Side-chain swaps in a minibinder against a ubiquitin-conjugating enzyme

Target, a ubiquitin-conjugating enzyme from Edaphobacter: MNLRNRRIDTEWQLLAALADANRMTFAAITRSEDEFRIDMRESPAWVGGRQERKIETAHMLRYVYPRYYPSLPLEGYFVRPIFHVNVDLTTGFVCLWQNYRPAQTIVDAILITRAIMAGKVANLDAAHRMQQDAALECEESPALPMMPLMLPPACRPLLSQRHTGRRRLTSELDPQVPRENKCAISNPE

Starting minibinder: MARLTLTIDFDNPEEANEGVEALHEFLEDLEDALDDDDRLSARLSVEPEYDDDDDRLRVRYTLTVD

Here is the predicted structure of the unmutated complex.
């Protein structure tokens, strides 16, 4: 079994552990080959357009592992697109990764997705703008109340293990919003 | 300032993923070792670029010191 397949199996185990620790949020998880589907509940996000948007709390998510995974990141999709600058209205694709590291996992993807859903992060770089109307609203909308996920020990970010496995055994920042994936507008170079 | 840039083209997922195991750990350890010096600042950037037409992956690694 190659690295990709072993890694995707590990990813599924991470998702299962996360879902078991957060049964109010994860109503169901399913796997079909290289695609995970999540029935996510109690998770508010804006749905609709600028003029007629509303808050929905139930969302079906798809996470898809490309052929080059983990050299390429896993991809996230909303089955029904949300109103957010980083979500594509046609496909539901969510732009998750700003500085991808192969050690990042489905747990990181879910945490970033939830930060996007809550409006806590947005990436306004041109390559990540999927909805212009949502970009106009990005800075003025208050964040939605998103409950933090309970992270069992197996689900802690793998970056701290790579960086501190032998020399640095320090607690990491809040894994609910990974430091490298905050969608603050960066200054140009 | 010093800059190391390494660009690798992969023709298939197995070759790319072997590179991830061998190279990413080395480069992240180097980043950590350099950043451990109070007089230096090191940053590793990893930029994968997938060519959907050719089913090929190009990865650019950039390590910038100071």
């Amino acid at each position: 079994m190659n690295l990709r397949n072993r890694r995707i199996d590990t990813e599924w185990q991470l998702l299962a552990a996360l879902a078991d620790a957060n049964r109010m949020t994860f109503a169901a998880i399913t796997r079909s080959e290289d695609e995970f589907r999540i029935d996510m509940r109690e998770s508010p996000a804006w749905v609709g357009g600028r003029q007629e948007r509303k808050i929905e709390t139930a969302h079906m998510l798809r996470y898809v592992y490309p052929r080059y995974y983990p050299s390429l990141p896993l991809e996230g999709y909303f089955v029904r697109p949300i109103f957010h600058v980083n979500v594509d209205l046609t496909t539901g694709f969510v732009c998750l990764w700003q500085n991808y590291r192969p050690a990042q996992t489905i747990v990181d993807a879910i945490l970033i997705t939830r930060a996007i859903m809550a409006g806590k992060v947005a990436n306004l770089d041109a390559a990540h703008r999927m909805q212009q109307d949502a970009a106009l609203e990005c800075e003025e909308s208050p964040a939605l109340p998103m409950m933090p996920l309970m992270l069992p020990p197996a689900c802690r970010p793998l970056l701290s293990q790579r960086h501190t496995g032998r020399r640095r055994l320090t607690s990491e920042l809040d894994p609910q919003v990974p430091r490298e994936n905050k969608c603050a507008i960066s200054n140009p170079e | 300032m010093a800059r190391l840039t390494l660009t690798i083209d992969f023709d298939n997922p197995e070759e790319a993923n072997e590179g991830v195991e061998a190279l990413h750990e080395f480069l992240e350890d180097l980043e950590d070792a350099l950043d451990d010096d109070d007089r230096l600042s090191a940053r590793l950037s990893v930029e994968p670029e997938y060519d959907d037409d050719d089913d090929r992956l190009r990865v650019r690694y950039t390590l910038t010191v100071d």

All structures and binding outcomes below were computed, and none was measured experimentally.

Variant 1. The binder received R to K at position 56 and L to I at position 57. The predicted change in binding was a decrease, so the starting design remained the parent. In strand 3, L57 had rested against target Y68, S71 and L72, while R56 only grazed Y68. The variant could not be placed reliably. Beta-branched isoleucine may have fitted that patch poorly, but neither swap was tested alone.

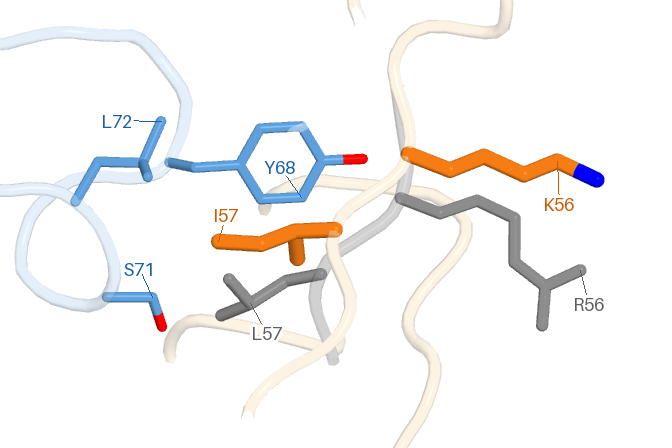
Positions 56 (R to K) and 57 (L to I), with old side chains gray, new ones orange, and target Y68, S71 and L72 blue. Dashes in these pictures mark polar contacts in a single prediction; a bond that most other predictions lack is treated as absent in the text.

Variant 2. With E to M at position 21, predicted affinity improved over the parent, and the swap was kept. In helix 1, the glutamate had lain against target L3, whereas the methionine met target P102 in a shifted pose. A flexible nonpolar chain probably suited this leucine and proline surface better than a carboxylate.

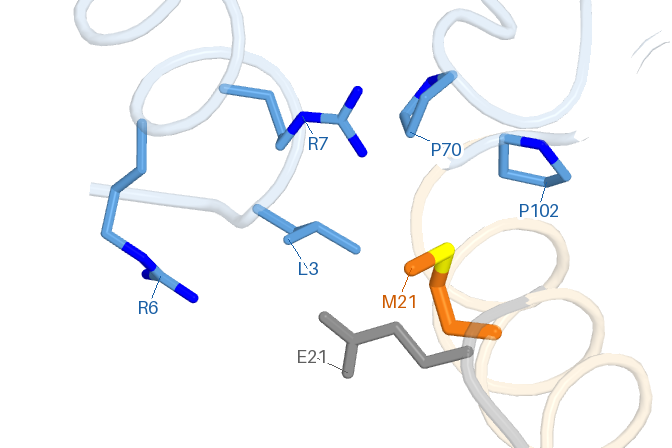
E to M at position 21, near target L3, P70 and P102.

Variant 3. According to the prediction, L to M at position 44 made the binder no better or worse at holding the target. Either side chain, in strand 2, only brushed target N99 and R101. A new contact between binder E28 and target R162 brought no evident benefit, and leucine stayed.

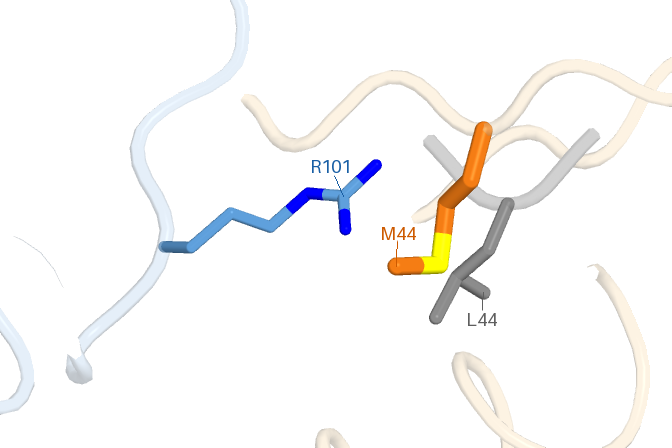
L to M at position 44, beside target R101.

Variant 4. Set against the parent, N to W at position 12 gave far inferior modeled binding and was dropped. This loop residue had made a backbone hydrogen bond with target Y68, but the variant yielded no trustworthy pose. The bulky indole may have disturbed the loop shape behind that bond.

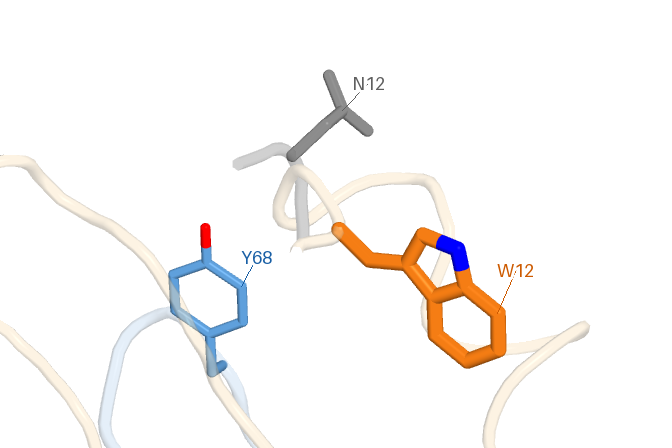
N to W at position 12, laid onto the parent's pose beside target Y68.

Variant 5. For N to D at position 17, the computed change in binding was a large decrease, and the parent stood. From helix 1, N17 had touched target L3 and hydrogen-bonded to S71 and the backbone of Y69 and S71. The variant's placement was uncertain. Aspartate has nearly the same shape but is charged and lacks the amide donor, suggesting that the site needed asparagine's chemistry.

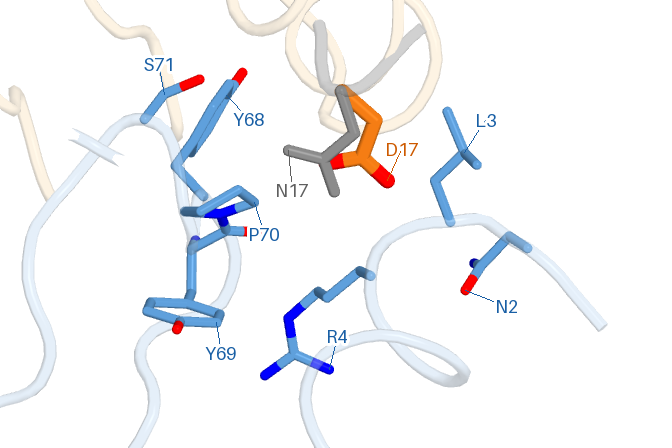
N to D at position 17, among target L3, Y69, P70 and S71.

Variant 6. With R in place of N at position 17, predicted affinity declined steeply from the parent, and asparagine was retained. No dependable pose emerged. Arginine can donate hydrogen bonds, but its length and charge probably kept it from reproducing those to target Y69 and S71.

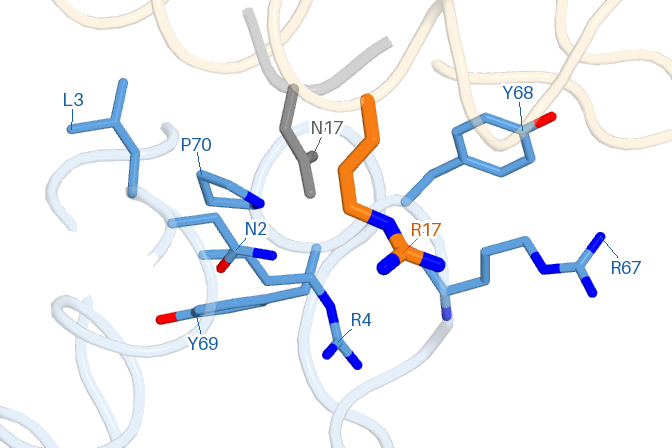
N to R at position 17, near target L3, Y68, Y69 and P70.

Variant 7. In the model, L to V at position 44 left the binder about as good at holding the target, and the swap was not adopted. The faint contacts with target N99 and R101 disappeared, the pose moved, and binder N17 reached target P70. As with methionine, the result suggested that this side chain contributed little.

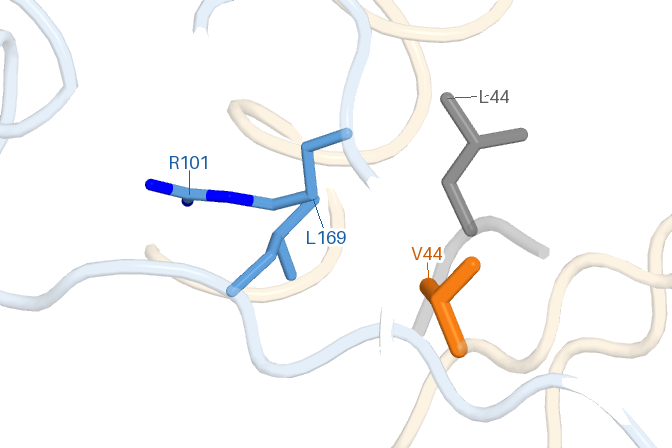
L to V at position 44, with target R101 and L169.

Variant 8. The variant carrying E to R at position 14 was far inferior to the parent in predicted binding and was discarded. E14, early in helix 1, had hydrogen-bonded to target N2, and the new complex could not be modeled with confidence. Losing that acceptor may have mattered, as may placing positive charge near a helix's amino end.

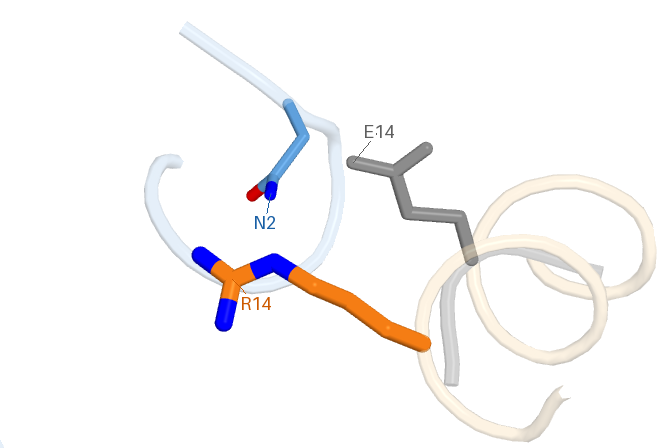
E to R at position 14, beside target N2.

Variant 9. G to I at position 19 came with H to Y at position 24. The predicted change in binding was a large increase, making this the parent. In helix 1, Y24 kept the histidine's contacts with target R101 and P102 and added A103, while binder N17 traded target L3 for P70. Position 19 made no lasting target contact either way. The larger ring may have covered more surface, and replacing glycine may have steadied the helix, but their contributions were not separated.

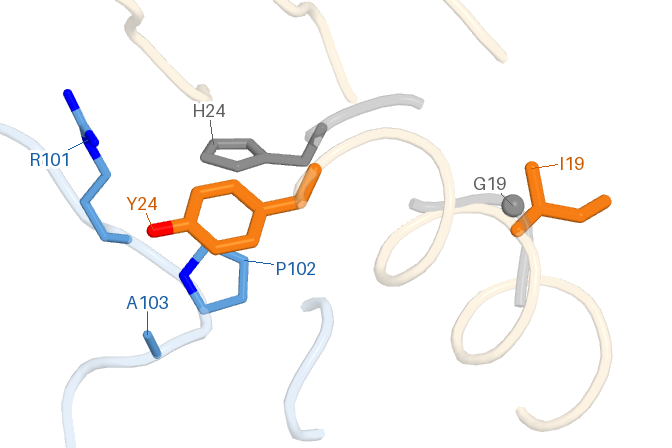
G to I at position 19 and H to Y at position 24, with target R101, P102 and A103.

Variant 10. After D to R at position 52, computed affinity rose above the parent's, and the swap was carried forward. The pose changed, but neither residue in this loop engaged the target consistently, so the contacts did not explain the gain.

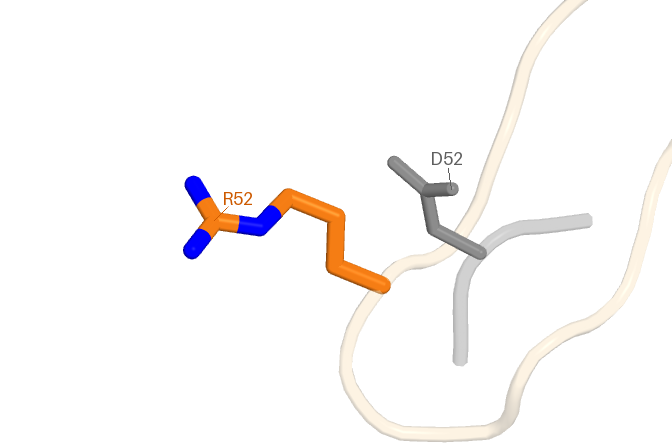
D to R at position 52, with no target residue near enough to draw.

Variant 11. Together, Y to H at position 50 and Y to F at position 61 were predicted to leave the binder's hold about the same, and neither was kept. In strand 2, H50 met target Y68 and L72 as tyrosine had, while position 61 in strand 3 stayed off the interface. In the altered pose, binder Y24 hydrogen-bonded to the target Y100 backbone, binder L44 leaned on target R101, and binder R52 paired with target E75. Losses may have offset these gains: binder N17, Y24 and V46 left target P70, A103 and P102, respectively.

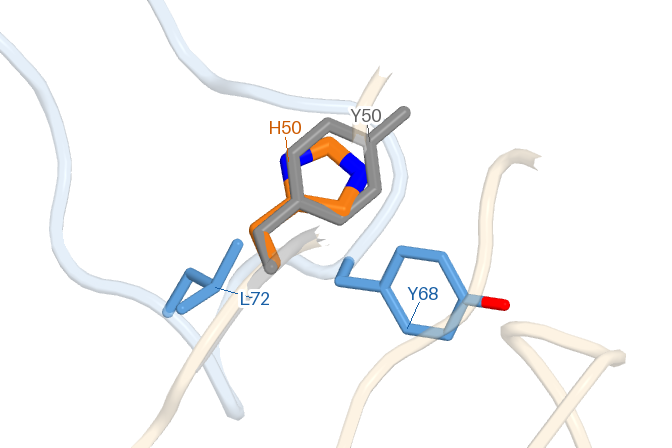
Y to H at position 50 near target Y68 and L72, with the parent laid onto the new pose.

Variant 12. On its own, Y to H at position 50 was inferior to the parent in modeled binding, so tyrosine stayed. H50 still touched target Y68 and L72, and the bonds to target Y100 and E75 reappeared, but the pose shifted binder M21 off target L3 and P70, and binder Y24 off A103. The smaller, more polar ring perhaps seated the binder less well, and F61 had apparently compensated in the previous variant.

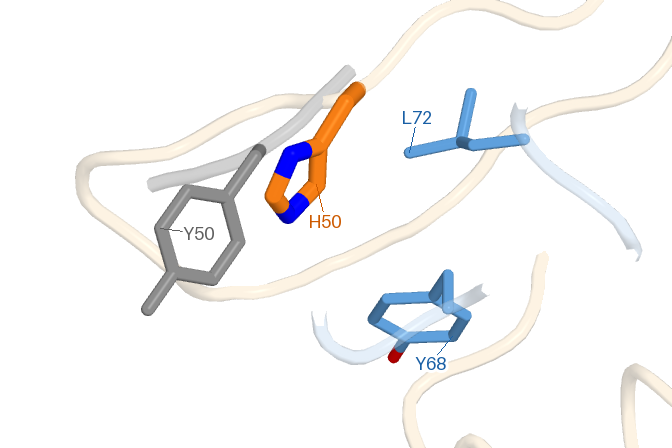
Y to H at position 50, beside target Y68 and L72.

Variant 13. For E to L at position 25 with E to W at position 31, both in helix 1, the expected change in binding was a large decrease, and both were dropped. Position 25 had no stable target contact before or after. Position 31 exchanged a salt bridge with target R101 for packing against L173. As the binder moved, its L44 lost a backbone hydrogen bond to R101 and its L57 left target S71. The loosened grip on R101 was a plausible cause, though neither swap was isolated.

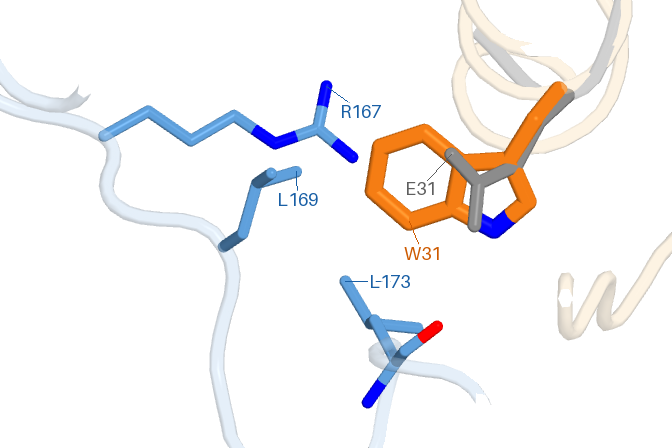
E to W at position 31 near target R167, L169 and L173, with the parent laid onto the new pose.

Variant 14. With P to F at position 48, predicted affinity fell far below the parent's, and proline remained in strand 2. Phenylalanine kept the contact with target L72 and added L173, and binder F10 gained a backbone hydrogen bond to target Y68. However, binder M21, Y24 and E31 parted from target P70, A103 and R101, respectively. The large ring probably pushed the binder into a poorer seat.

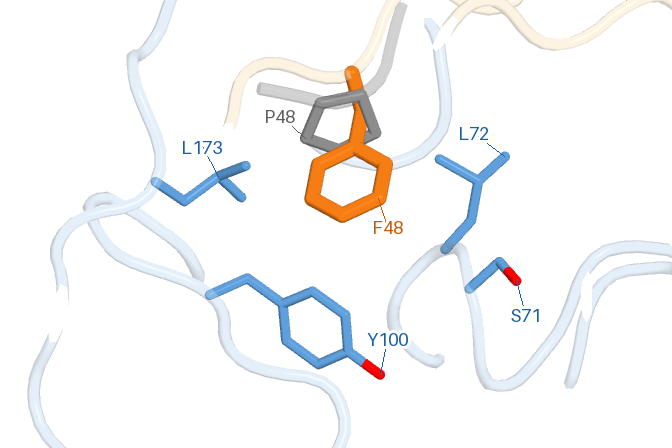
P to F at position 48 near target L72, Y100 and L173, with the parent laid onto the new pose.

Variant 15. According to the prediction, N to D at position 17 with E to R at position 18 made the binder much worse at holding the target, and the parent stood. D17 bonded to target S71 and touched L3, but lost P70 and the backbone bonds to Y69 and S71. Its helix neighbor R18 gave up the glutamate's contact with target L3. The pose also drew binder M21, V46 and L57 away from target L3, P102 and S71. Given variant 5, aspartate alone might have accounted for the decline.

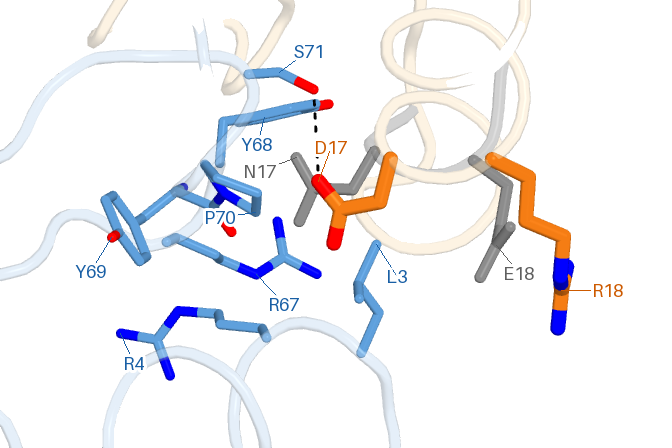
N to D at position 17 and E to R at position 18, near target L3, Y69, P70 and S71.

Variant 16. Compared with the parent, D to L at position 36 with A to I at position 42 gave far inferior computed binding, and neither was kept. These sites, in helix 1 and strand 2, had no persistent target contact in either design. Yet the pose moved, separating binder M21 from target L3 and P70, and binder Y24 from A103. The added nonpolar bulk may have altered the binder's own packing.

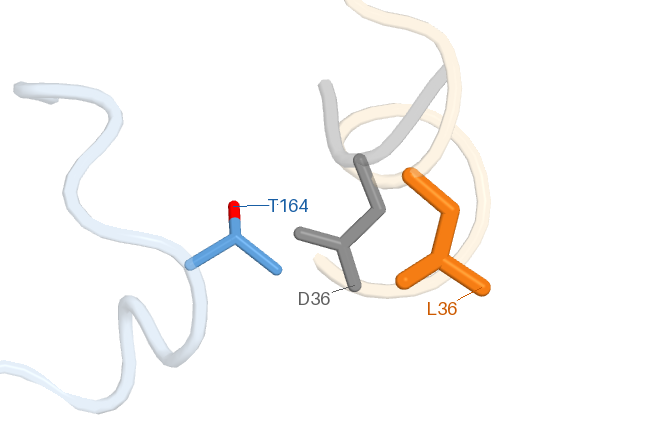
D to L at position 36 near target T164, with the parent laid onto the new pose.

The best design was variant 10, predicted to bind far better than the start through a confidently modeled interface. It carried G to I at position 19, E to M at position 21, H to Y at position 24 and D to R at position 52.

Final sequence: MARLTLTIDFDNPEEANEIVMALYEFLEDLEDALDDDDRLSARLSVEPEYDRDDDRLRVRYTLTVD

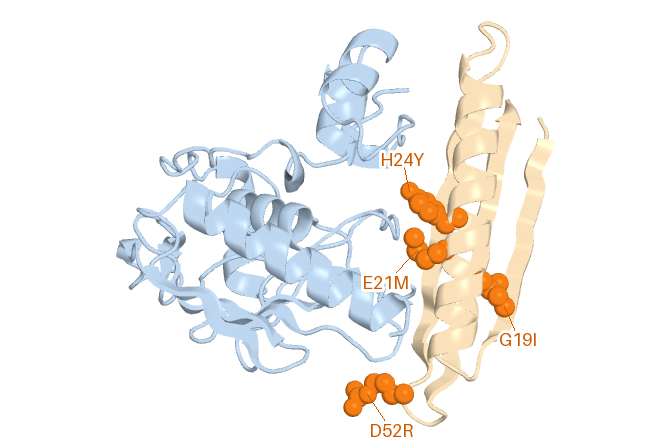
The final complex, with the target pale blue, the binder pale orange and side chains that differ from the start as orange spheres.

The predictions favored a binder that covered two target loops, R67 to L72 and R101 to A103. On the first, they favored a neutral amide at binder position 17 for bonding to the target backbone, with binder Y50, L57 and a compact P48 covering the Y68 and L72 patch. Binder N12 and D55 supplied backbone bonds to Y68, and E14 bonded to nearby target N2. On the second, they favored nonpolar M21 and aromatic Y24 (tested only with I19) against target P102, while the binder's acidic E28, E31 and D32 paired with target R101 or R162. Binder R52 helped for unclear reasons, and position 44 tolerated methionine or valine. The predictions argued against charge at position 17, arginine at 14 and large aromatics at 12 or 48, and, from paired swaps only, against isoleucine at 57 or added hydrophobic bulk at 25 and 31 or 36 and 42.